# Redesigning a minibinder against bacterial tRNA (cytidine(34)-2'-O)-methyltransferase

Target methyltransferase: MNIDAPLLRLALYQPDIPQNVGAAIRLCACLDLGLDVIEPCGFPWDERKVRGAAMDYFDKLSPVRHSSWNTFRETYRDKGRVLLLTTQSDLSYSRMRFLPGDILLTGRESAGVPESVHDAADMRIGIPMAAGLRSLNVINAAAMVLGEALRQTRWNITPGSDKKQGSVLKAKDADP

Starting binder: SLEELMEKIEKKFGRQQFDFIYAKAKEYAEKNGKSLEEVFKVAEKISEKAGILSVLKFLIPDI

Folding the sequences together gives this model.
């Protein structure tokens, strides 16, 4: 059924800019991550426009589209934490413990997320920034956070289902 | 058997999440003086009624 379920996911809350959706598609396809879009978008969803922005990567990964925040939350109930990336948090992503199933949620480029979504997220995390500078592009920020999450949950993990380690699981070795 | 328990969990959560579960189950077993099969028996039972977060809370108590 879901044998190849993504380790982690990126979710875009009502994105305003097709180019950022395209960048997210490329990012998630390259890193083998899930991608969700929570509608409505701030532009008319047109497969040609999104495909144009995502280029060849659209054929590798199509976003899961959710009609609403509530539909998105129900889809992933008990499947992962929702981690809101926000400038309103004092918790640096670098101090965060990431887990399989985690969903990084980014807000609208111009307006973030409504207070109800902000408060409903399981955690709120941020990126420490130099004083006096404006915020990062939302997808660049997501990539920094997902890189750390992958370091913790994939790149430092030895595959347990690899049959090359099957000799450790032989019957005579499995039950001393 | 351990293999059957592992296959059930991998089927439910997928290979990538399973690899993380396996690593944490091995750490838990070593820390608590239990066999990997004993740990996976509990993890699989949790997984029948709940999702990845519940399994991980068993394996990693400080989350």
């Amino acid at each position: 059924m879901n044998i190849d379920a993504p380790l982690l996911r990126l979710a875009l809350y009502q994105p305003d800019i097709p180019q950022n959706v395209g960048a997210a598609i490329r990012l998630c396809a390259c890193l083998d991550l899930g991608l969700d879009v929570i509608e409505p978008c701030g532009f008319p969803w047109d497969e040609r426009k999104v495909r144009g922005a995502a280029m060849d990567y659209f054929d590798k990964l199509s976003p899961v589209r959710h009609s609403s925040w509530n539909t998105f939350r129900e889809t992933y109930r008990d499947k992962g934490r929702v981690l809101l990336l926000t400038t309103q948090s004092d918790l640096s992503y670098s101090r965060m413990r990431f887990l399989p199933g985690d969903i990084l949620l980014t807000g609208r480029e111009s307006a973030g997320v409504p207070e109800s979504v902000h408060d409903a997220a399981d955690m709120r995390i941020g990126i420490p920034m130099a004083a006096g500078l404006r915020s990062l592009n939302v997808i660049n920020a997501a990539a920094m956070v997902l890189g750390e999450a992958l370091r913790q949950t994939r790149w430092n993990i030895t595959p347990g289902s690899d049959k090359k380690q099957g000799s450790v699981l032989k019957a005579k070795d499995a039950d001393p | 058997s351990l293999e059957e328990l592992m296959e059930k969990i991998e089927k439910k959560f997928g290979r990538q999440q399973f690899d993380f579960i396996y690593a944490k189950a091995k750490e838990y077993a070593e820390k608590n003086g239990k066999s990997l099969e004993e740990v996976f028996k509990v993890a699989e039972k949790i997984s029948e009624k709940a999702g990845i977060l519940s399994v991980l809370k068993f394996l990693i108590p400080d989350i």

All structures and binding effects here are computed predictions that would need testing in the laboratory.

## Leu2Gly

The binder's Leu2, in helix 1, makes no steady target contact. Replacing it with glycine is expected to hurt badly, so the starting sequence remains the working design. No reliable binding arrangement emerges, perhaps because flexible glycine destabilizes the helix.

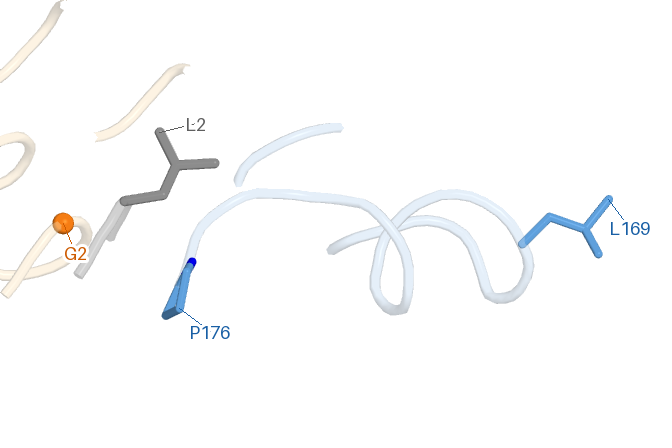
Leu2Gly, with the old residue gray, the new one orange, and target Leu169 and Pro176 blue. In every panel, a dashed line is a polar contact in that particular model; the discussion ignores those that don't recur across predictions.

## Phe13Tyr, Arg15Lys and Leu53Phe

In the binder, Phe13 (helix 1) grazes target Asn2 and Ala5, Arg15 (helix 2) shares a backbone hydrogen bond with target Ile3, and Leu53 (helix 4) rests against target Gly80 and Arg81. Together, the replacements are expected to hurt severely and are dropped. The binder's placement becomes uncertain, and no single change can be blamed.

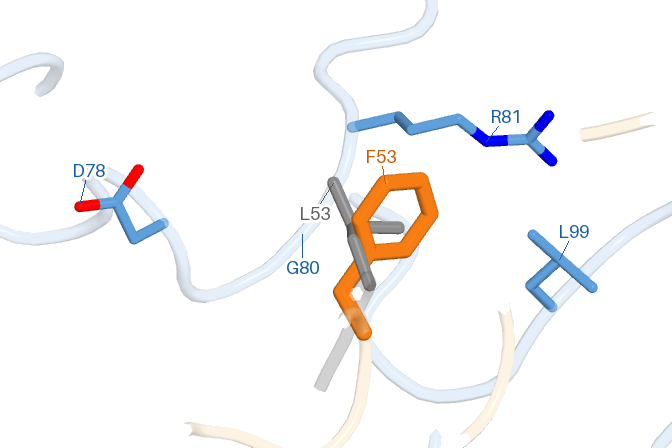
Leu53Phe beside target Asp78, Gly80, Arg81 and Leu99.

## Phe13His, Ile52Tyr and Leu53Tyr

This variant revisits Phe13 and Leu53 and changes Ile52, which meets target Pro100 from helix 4. It is expected to hurt greatly and is discarded. No dependable complex forms in the model, possibly because adjacent tyrosines crowd the surface.

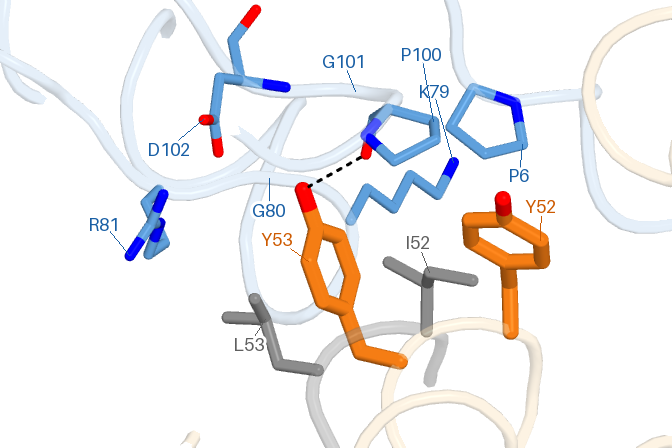
Ile52Tyr and Leu53Tyr near target Lys79, Gly80, Arg81 and Pro100.

## Lys41Glu

Lys41, in binder helix 3, has no lasting target contact. Reversing its charge is expected to hurt, so lysine stays. Glutamate finds no target partner either. Elsewhere, the binder gains contacts with target Asp78 and Lys79 but loses some with Ile157 and Arg97, suggesting an indirect effect.

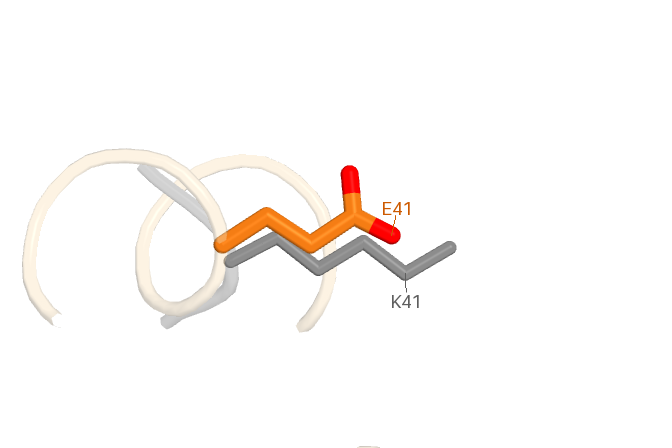
Lys41Glu, with no target residue close enough to draw.

## Phe13Asp

Here Phe13, which brushes target Asn2 and Ala5, changes alone. Aspartate is expected to hurt sharply and is rejected. The binder cannot be placed reliably; losing the aromatic ring may undermine its own fold.

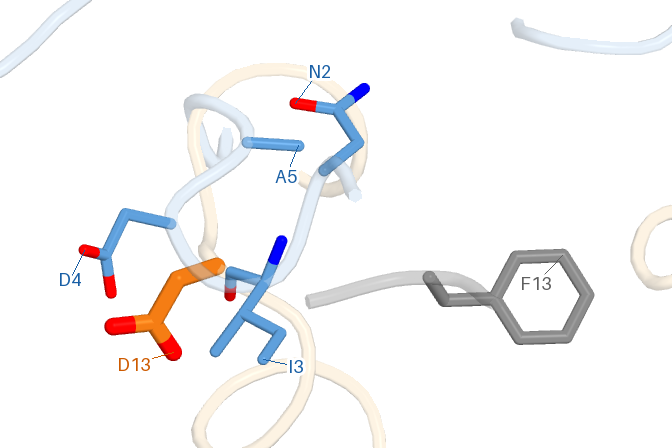
Phe13Asp overlaid on the earlier pose, near target Asn2 through Ala5.

## Gln16Tyr, Phe20Tyr and Ala23Val

Along binder helix 2, Gln16 touches target Leu7 and hydrogen-bonds to Asp32 and Arg154. Phe20 lies against target Leu99, Pro100, Thr153 and Ile157, and the binder's Ala23 also meets Ile157. The combination is expected to help and becomes the working design.

Tyr16 now leans on target Leu7, Asp32 and Arg154, keeping the Asp32 hydrogen bond. Tyr20 retains its target neighbors except Leu99, while Val23 reaches target Ile157 and Pro159. Larger side chains may fill the surface better, though their contributions are not separated.

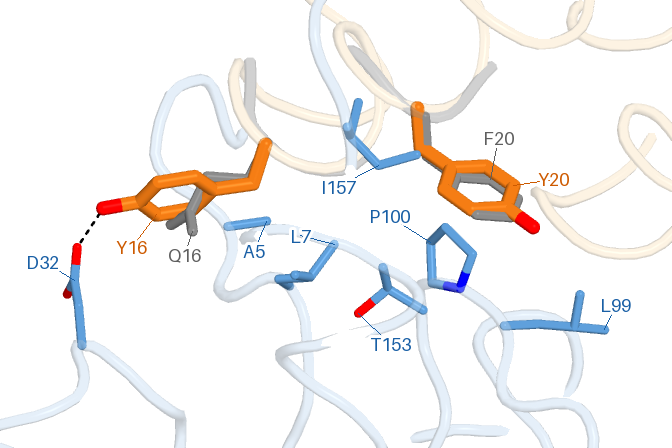
Gln16Tyr and Phe20Tyr among target Leu7, Asp32, Pro100, Thr153 and Ile157.

## Gly14Leu and Ile63Thr

Gly14, in a binder loop, skims target Asn2 through Ala5, while the terminal Ile63 contacts target Leu99. This pair is expected to hurt heavily and is abandoned. No convincing placement remains: the turn may need glycine's flexibility, or the tail its hydrophobic contact.

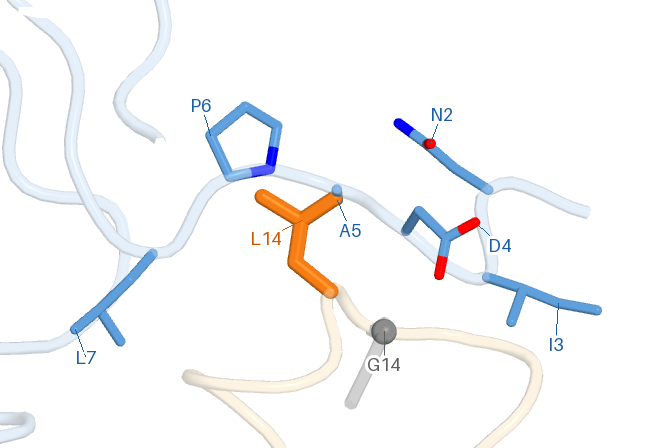
Gly14Leu overlaid on the earlier pose, near target Asn2 through Leu7.

## Gln17Leu, Ile52Val and Asp62Glu

Gln17, in binder helix 2, hydrogen-bonds to the target's Pro6 backbone and touches Leu7 and Pro100. Ile52 now only grazes target Asp78, Lys79 and Pro100, and the binder's tail residue Asp62 has no steady partner. The variant is expected to hurt substantially and is set aside.

The binder shifts, with Leu17 against target Pro100, Val52 against Lys79 and Glu62 brushing Arg97. Leucine's side chain cannot hydrogen-bond, which may contribute.

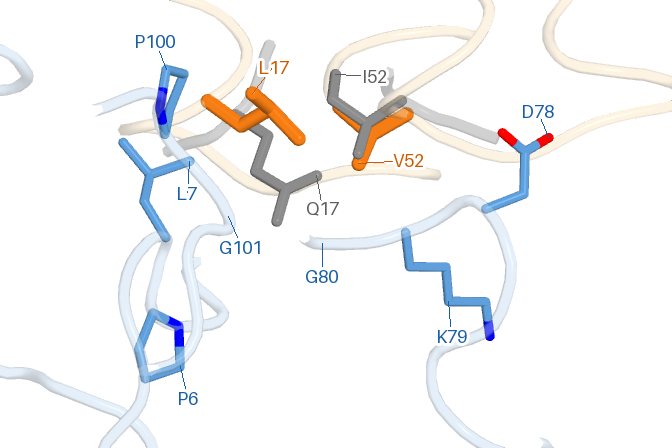
Gln17Leu and Ile52Val near target Pro6, Leu7, Lys79 and Pro100.

## Ile52Leu

The binder's Ile52, in loose contact with target Asp78, Lys79 and Pro100, now changes alone. Leucine is expected to help, and it joins the working design.

The binder repositions, seating Leu52 against target Pro100, and its Gly51 and Leu52 backbones hydrogen-bond to target Asp78. Tyr16 also gains a hydrogen bond to target Arg154, although helix 2 loses some packing. Moving the side-chain branch away from the backbone may let helix 4 settle closer.

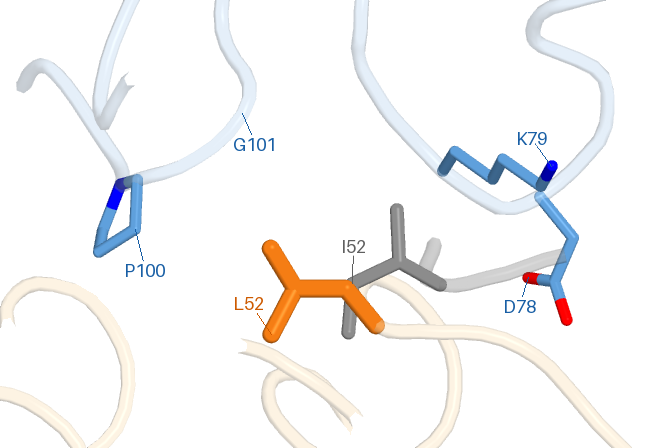
Ile52Leu beside target Asp78, Lys79, Pro100 and Gly101.

## Leu53Met and Ile60Val

Leu53 lies along target Asp78 through Arg81, sharing a backbone hydrogen bond with Asp78. Ile60, in the binder's tail, skims target Arg97 and Leu99. These replacements are expected to hurt badly, and neither is kept.

Met53 touches target Arg81 and Leu99, and Val60 meets target Arg97. The lost Asp78 bond at position 53 is a plausible cause.

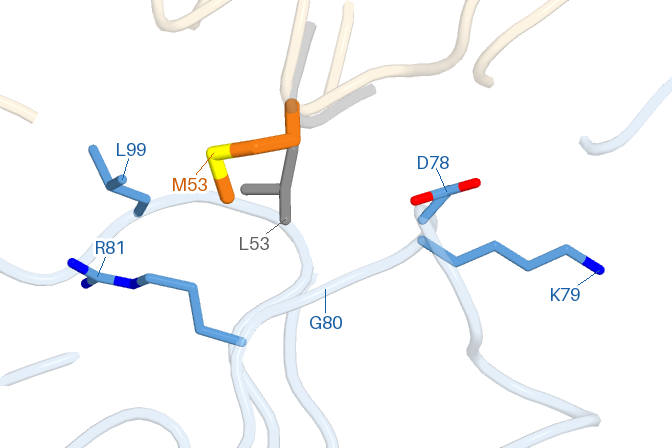
Leu53Met near target Asp78 through Arg81 and Leu99.

## Tyr22Phe

Tyr22, in binder helix 2, just reaches target Ser167. Removing its hydroxyl is expected to make little difference, so tyrosine stays. Phe22 rests on target Gly160, perhaps offsetting links lost elsewhere to target Ile3 and Arg154.

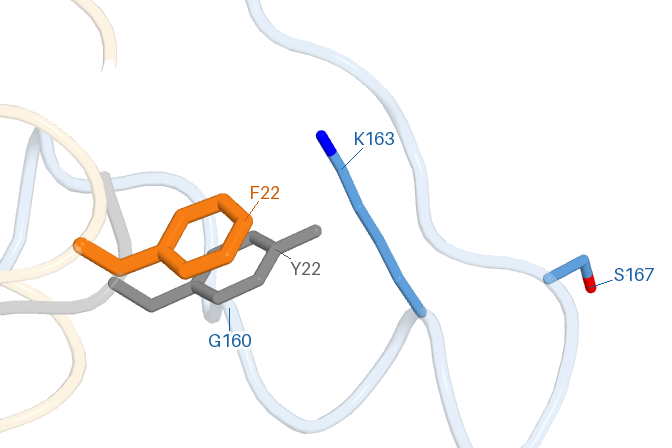
Tyr22Phe near target Gly160, Lys163 and Ser167.

## Leu53Arg

Leu53, covering target Asp78 through Arg81, is the only residue replaced here. Arginine is expected to hurt severely and is rejected. The binder shifts, Arg53 makes only glancing contact, and positions 52 and 53 lose their backbone bonds to target Asp78. A long, positive side chain probably fits poorly beside target Lys79 and Arg81.

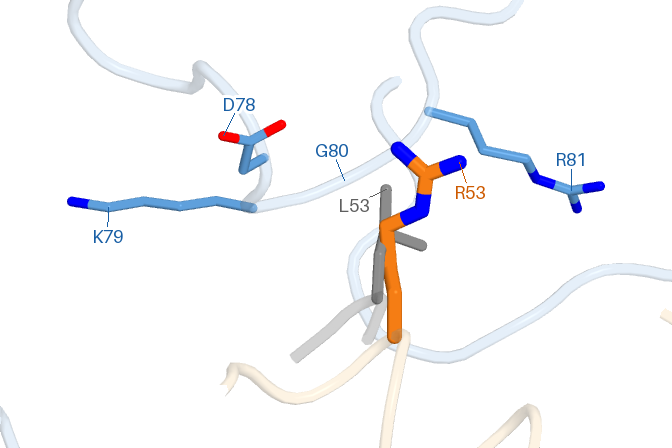
Leu53Arg beside target Asp78 through Arg81.

## Leu56Ile

From binder helix 4, Leu56 presses against target Pro100. The replacement is expected to be roughly neutral and is not adopted. Ile56 touches both Leu99 and Pro100 of the target, and helix 2 gains contacts, showing that added contacts need not improve predicted binding.

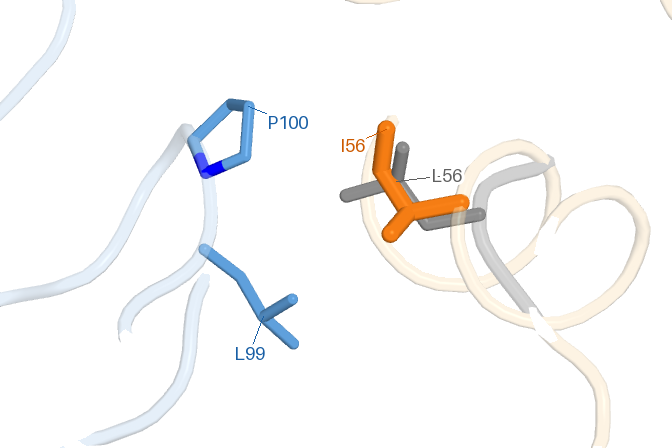
Leu56Ile beside target Leu99 and Pro100.

## Tyr20Phe

This variant restores the original residue where Tyr20 meets target Pro100, Thr153 and Ile157. It is expected neither to help nor to hurt, so Tyr20 remains. In a shifted arrangement, Phe20 keeps those partners and adds Leu99. The hydroxyl appears dispensable, hinting that Tyr16 or Val23 mattered more in the earlier gain.

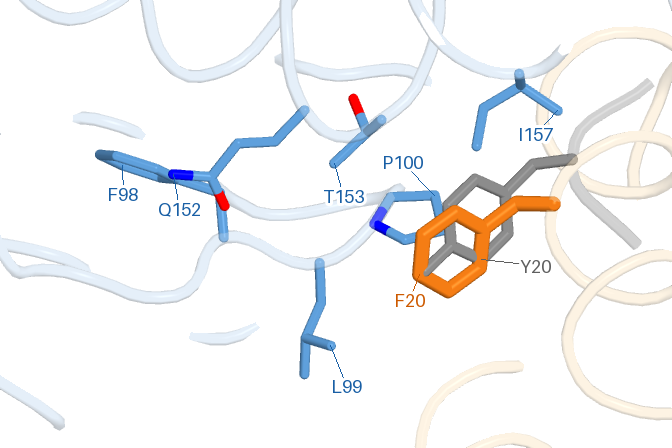
Tyr20Phe among target Leu99, Pro100, Thr153 and Ile157.

## Gln17Thr and Ile60Leu

Gln17 hydrogen-bonds to the target's Pro6 backbone and touches Leu7, while Ile60 grazes target Arg97 and Leu99. Changing both is expected to help, and both replacements enter the working design.

Thr17 keeps the Pro6 bond and meets target Pro100, and Leu60 settles against target Arg97. The binder moves, gaining packing on target Pro6 and Leu99 while losing its Ile3 contacts and Arg154 hydrogen bond. A shorter polar residue may allow a snugger fit, but either replacement could be responsible.

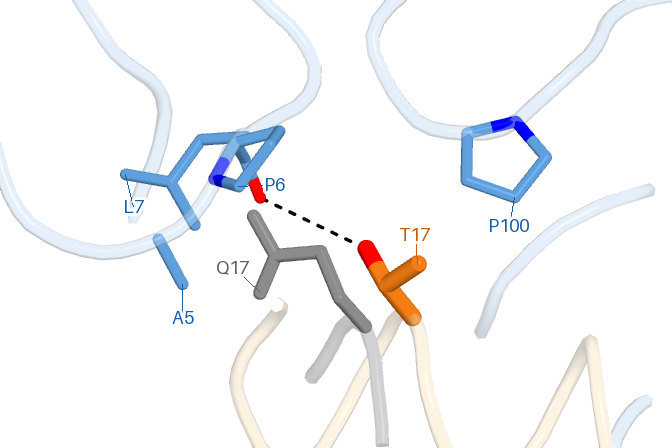
Gln17Thr near target Ala5, Pro6, Leu7 and Pro100.

## Leu52Ala and Leu53Asp

Both binder leucines hydrogen-bond through their backbones to target Asp78. Leu52 also touches target Pro6, Lys79 and Pro100, and Leu53 covers target Asp78 through Arg81. This variant is expected to hurt greatly and is discarded. No reliable complex emerges, probably because hydrophobic packing disappears and a negative charge arrives beside Asp78.

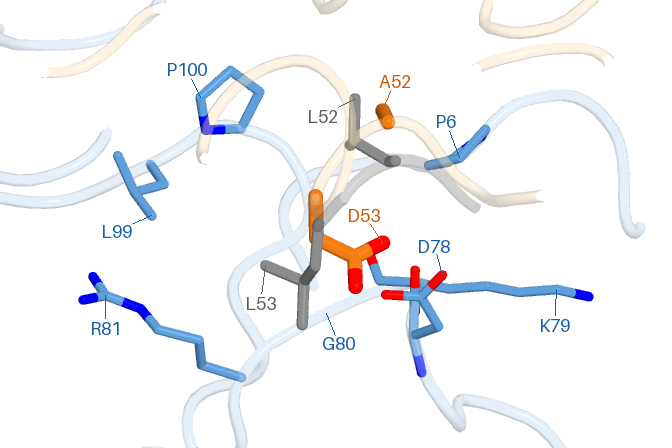
Leu52Ala and Leu53Asp overlaid on the earlier pose, near target Pro6, Asp78 through Arg81, and Pro100.

## The final design and what the target favors

The best design carries Gln16Tyr, Gln17Thr, Phe20Tyr, Ala23Val, Ile52Leu and Ile60Leu. Together these are expected to help greatly relative to the start, and the interface is predicted with confidence.

Final binder: SLEELMEKIEKKFGRYTFDYIYVKAKEYAEKNGKSLEEVFKVAEKISEKAGLLSVLKFLLPDI

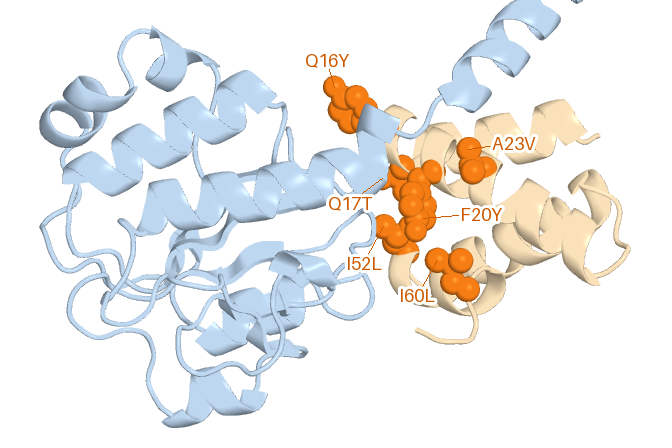
The final complex, with the target pale blue, the binder pale orange and the changed side chains as orange spheres.

The predictions favor two main contact regions. On binder helix 4, leucines at 52 and 53 cover target Pro6, Pro100 and the Asp78–Arg81 loop, while the backbone of binder residues 51–54 hydrogen-bonds to Asp78. Position 56 accepts leucine or isoleucine against target Leu99 and Pro100.

On helix 2, they favor tyrosine at 16 against target Leu7, Asp32 and Arg154, and a hydrogen-bond donor at 17 for target Pro6, although both preferences come from combined replacements. Position 20 takes either phenylalanine or tyrosine. The binder's tail adds Leu60 and Ile63 packing around target Arg97, which also forms a salt bridge with binder Asp62.

The predictions disfavor arginine at binder position 53, and every combination that removes Leu53 also fares poorly. They likewise argue against glycine at 2, aspartate at 13 and glutamate at 41, so even positions with little or no target contact deserve care.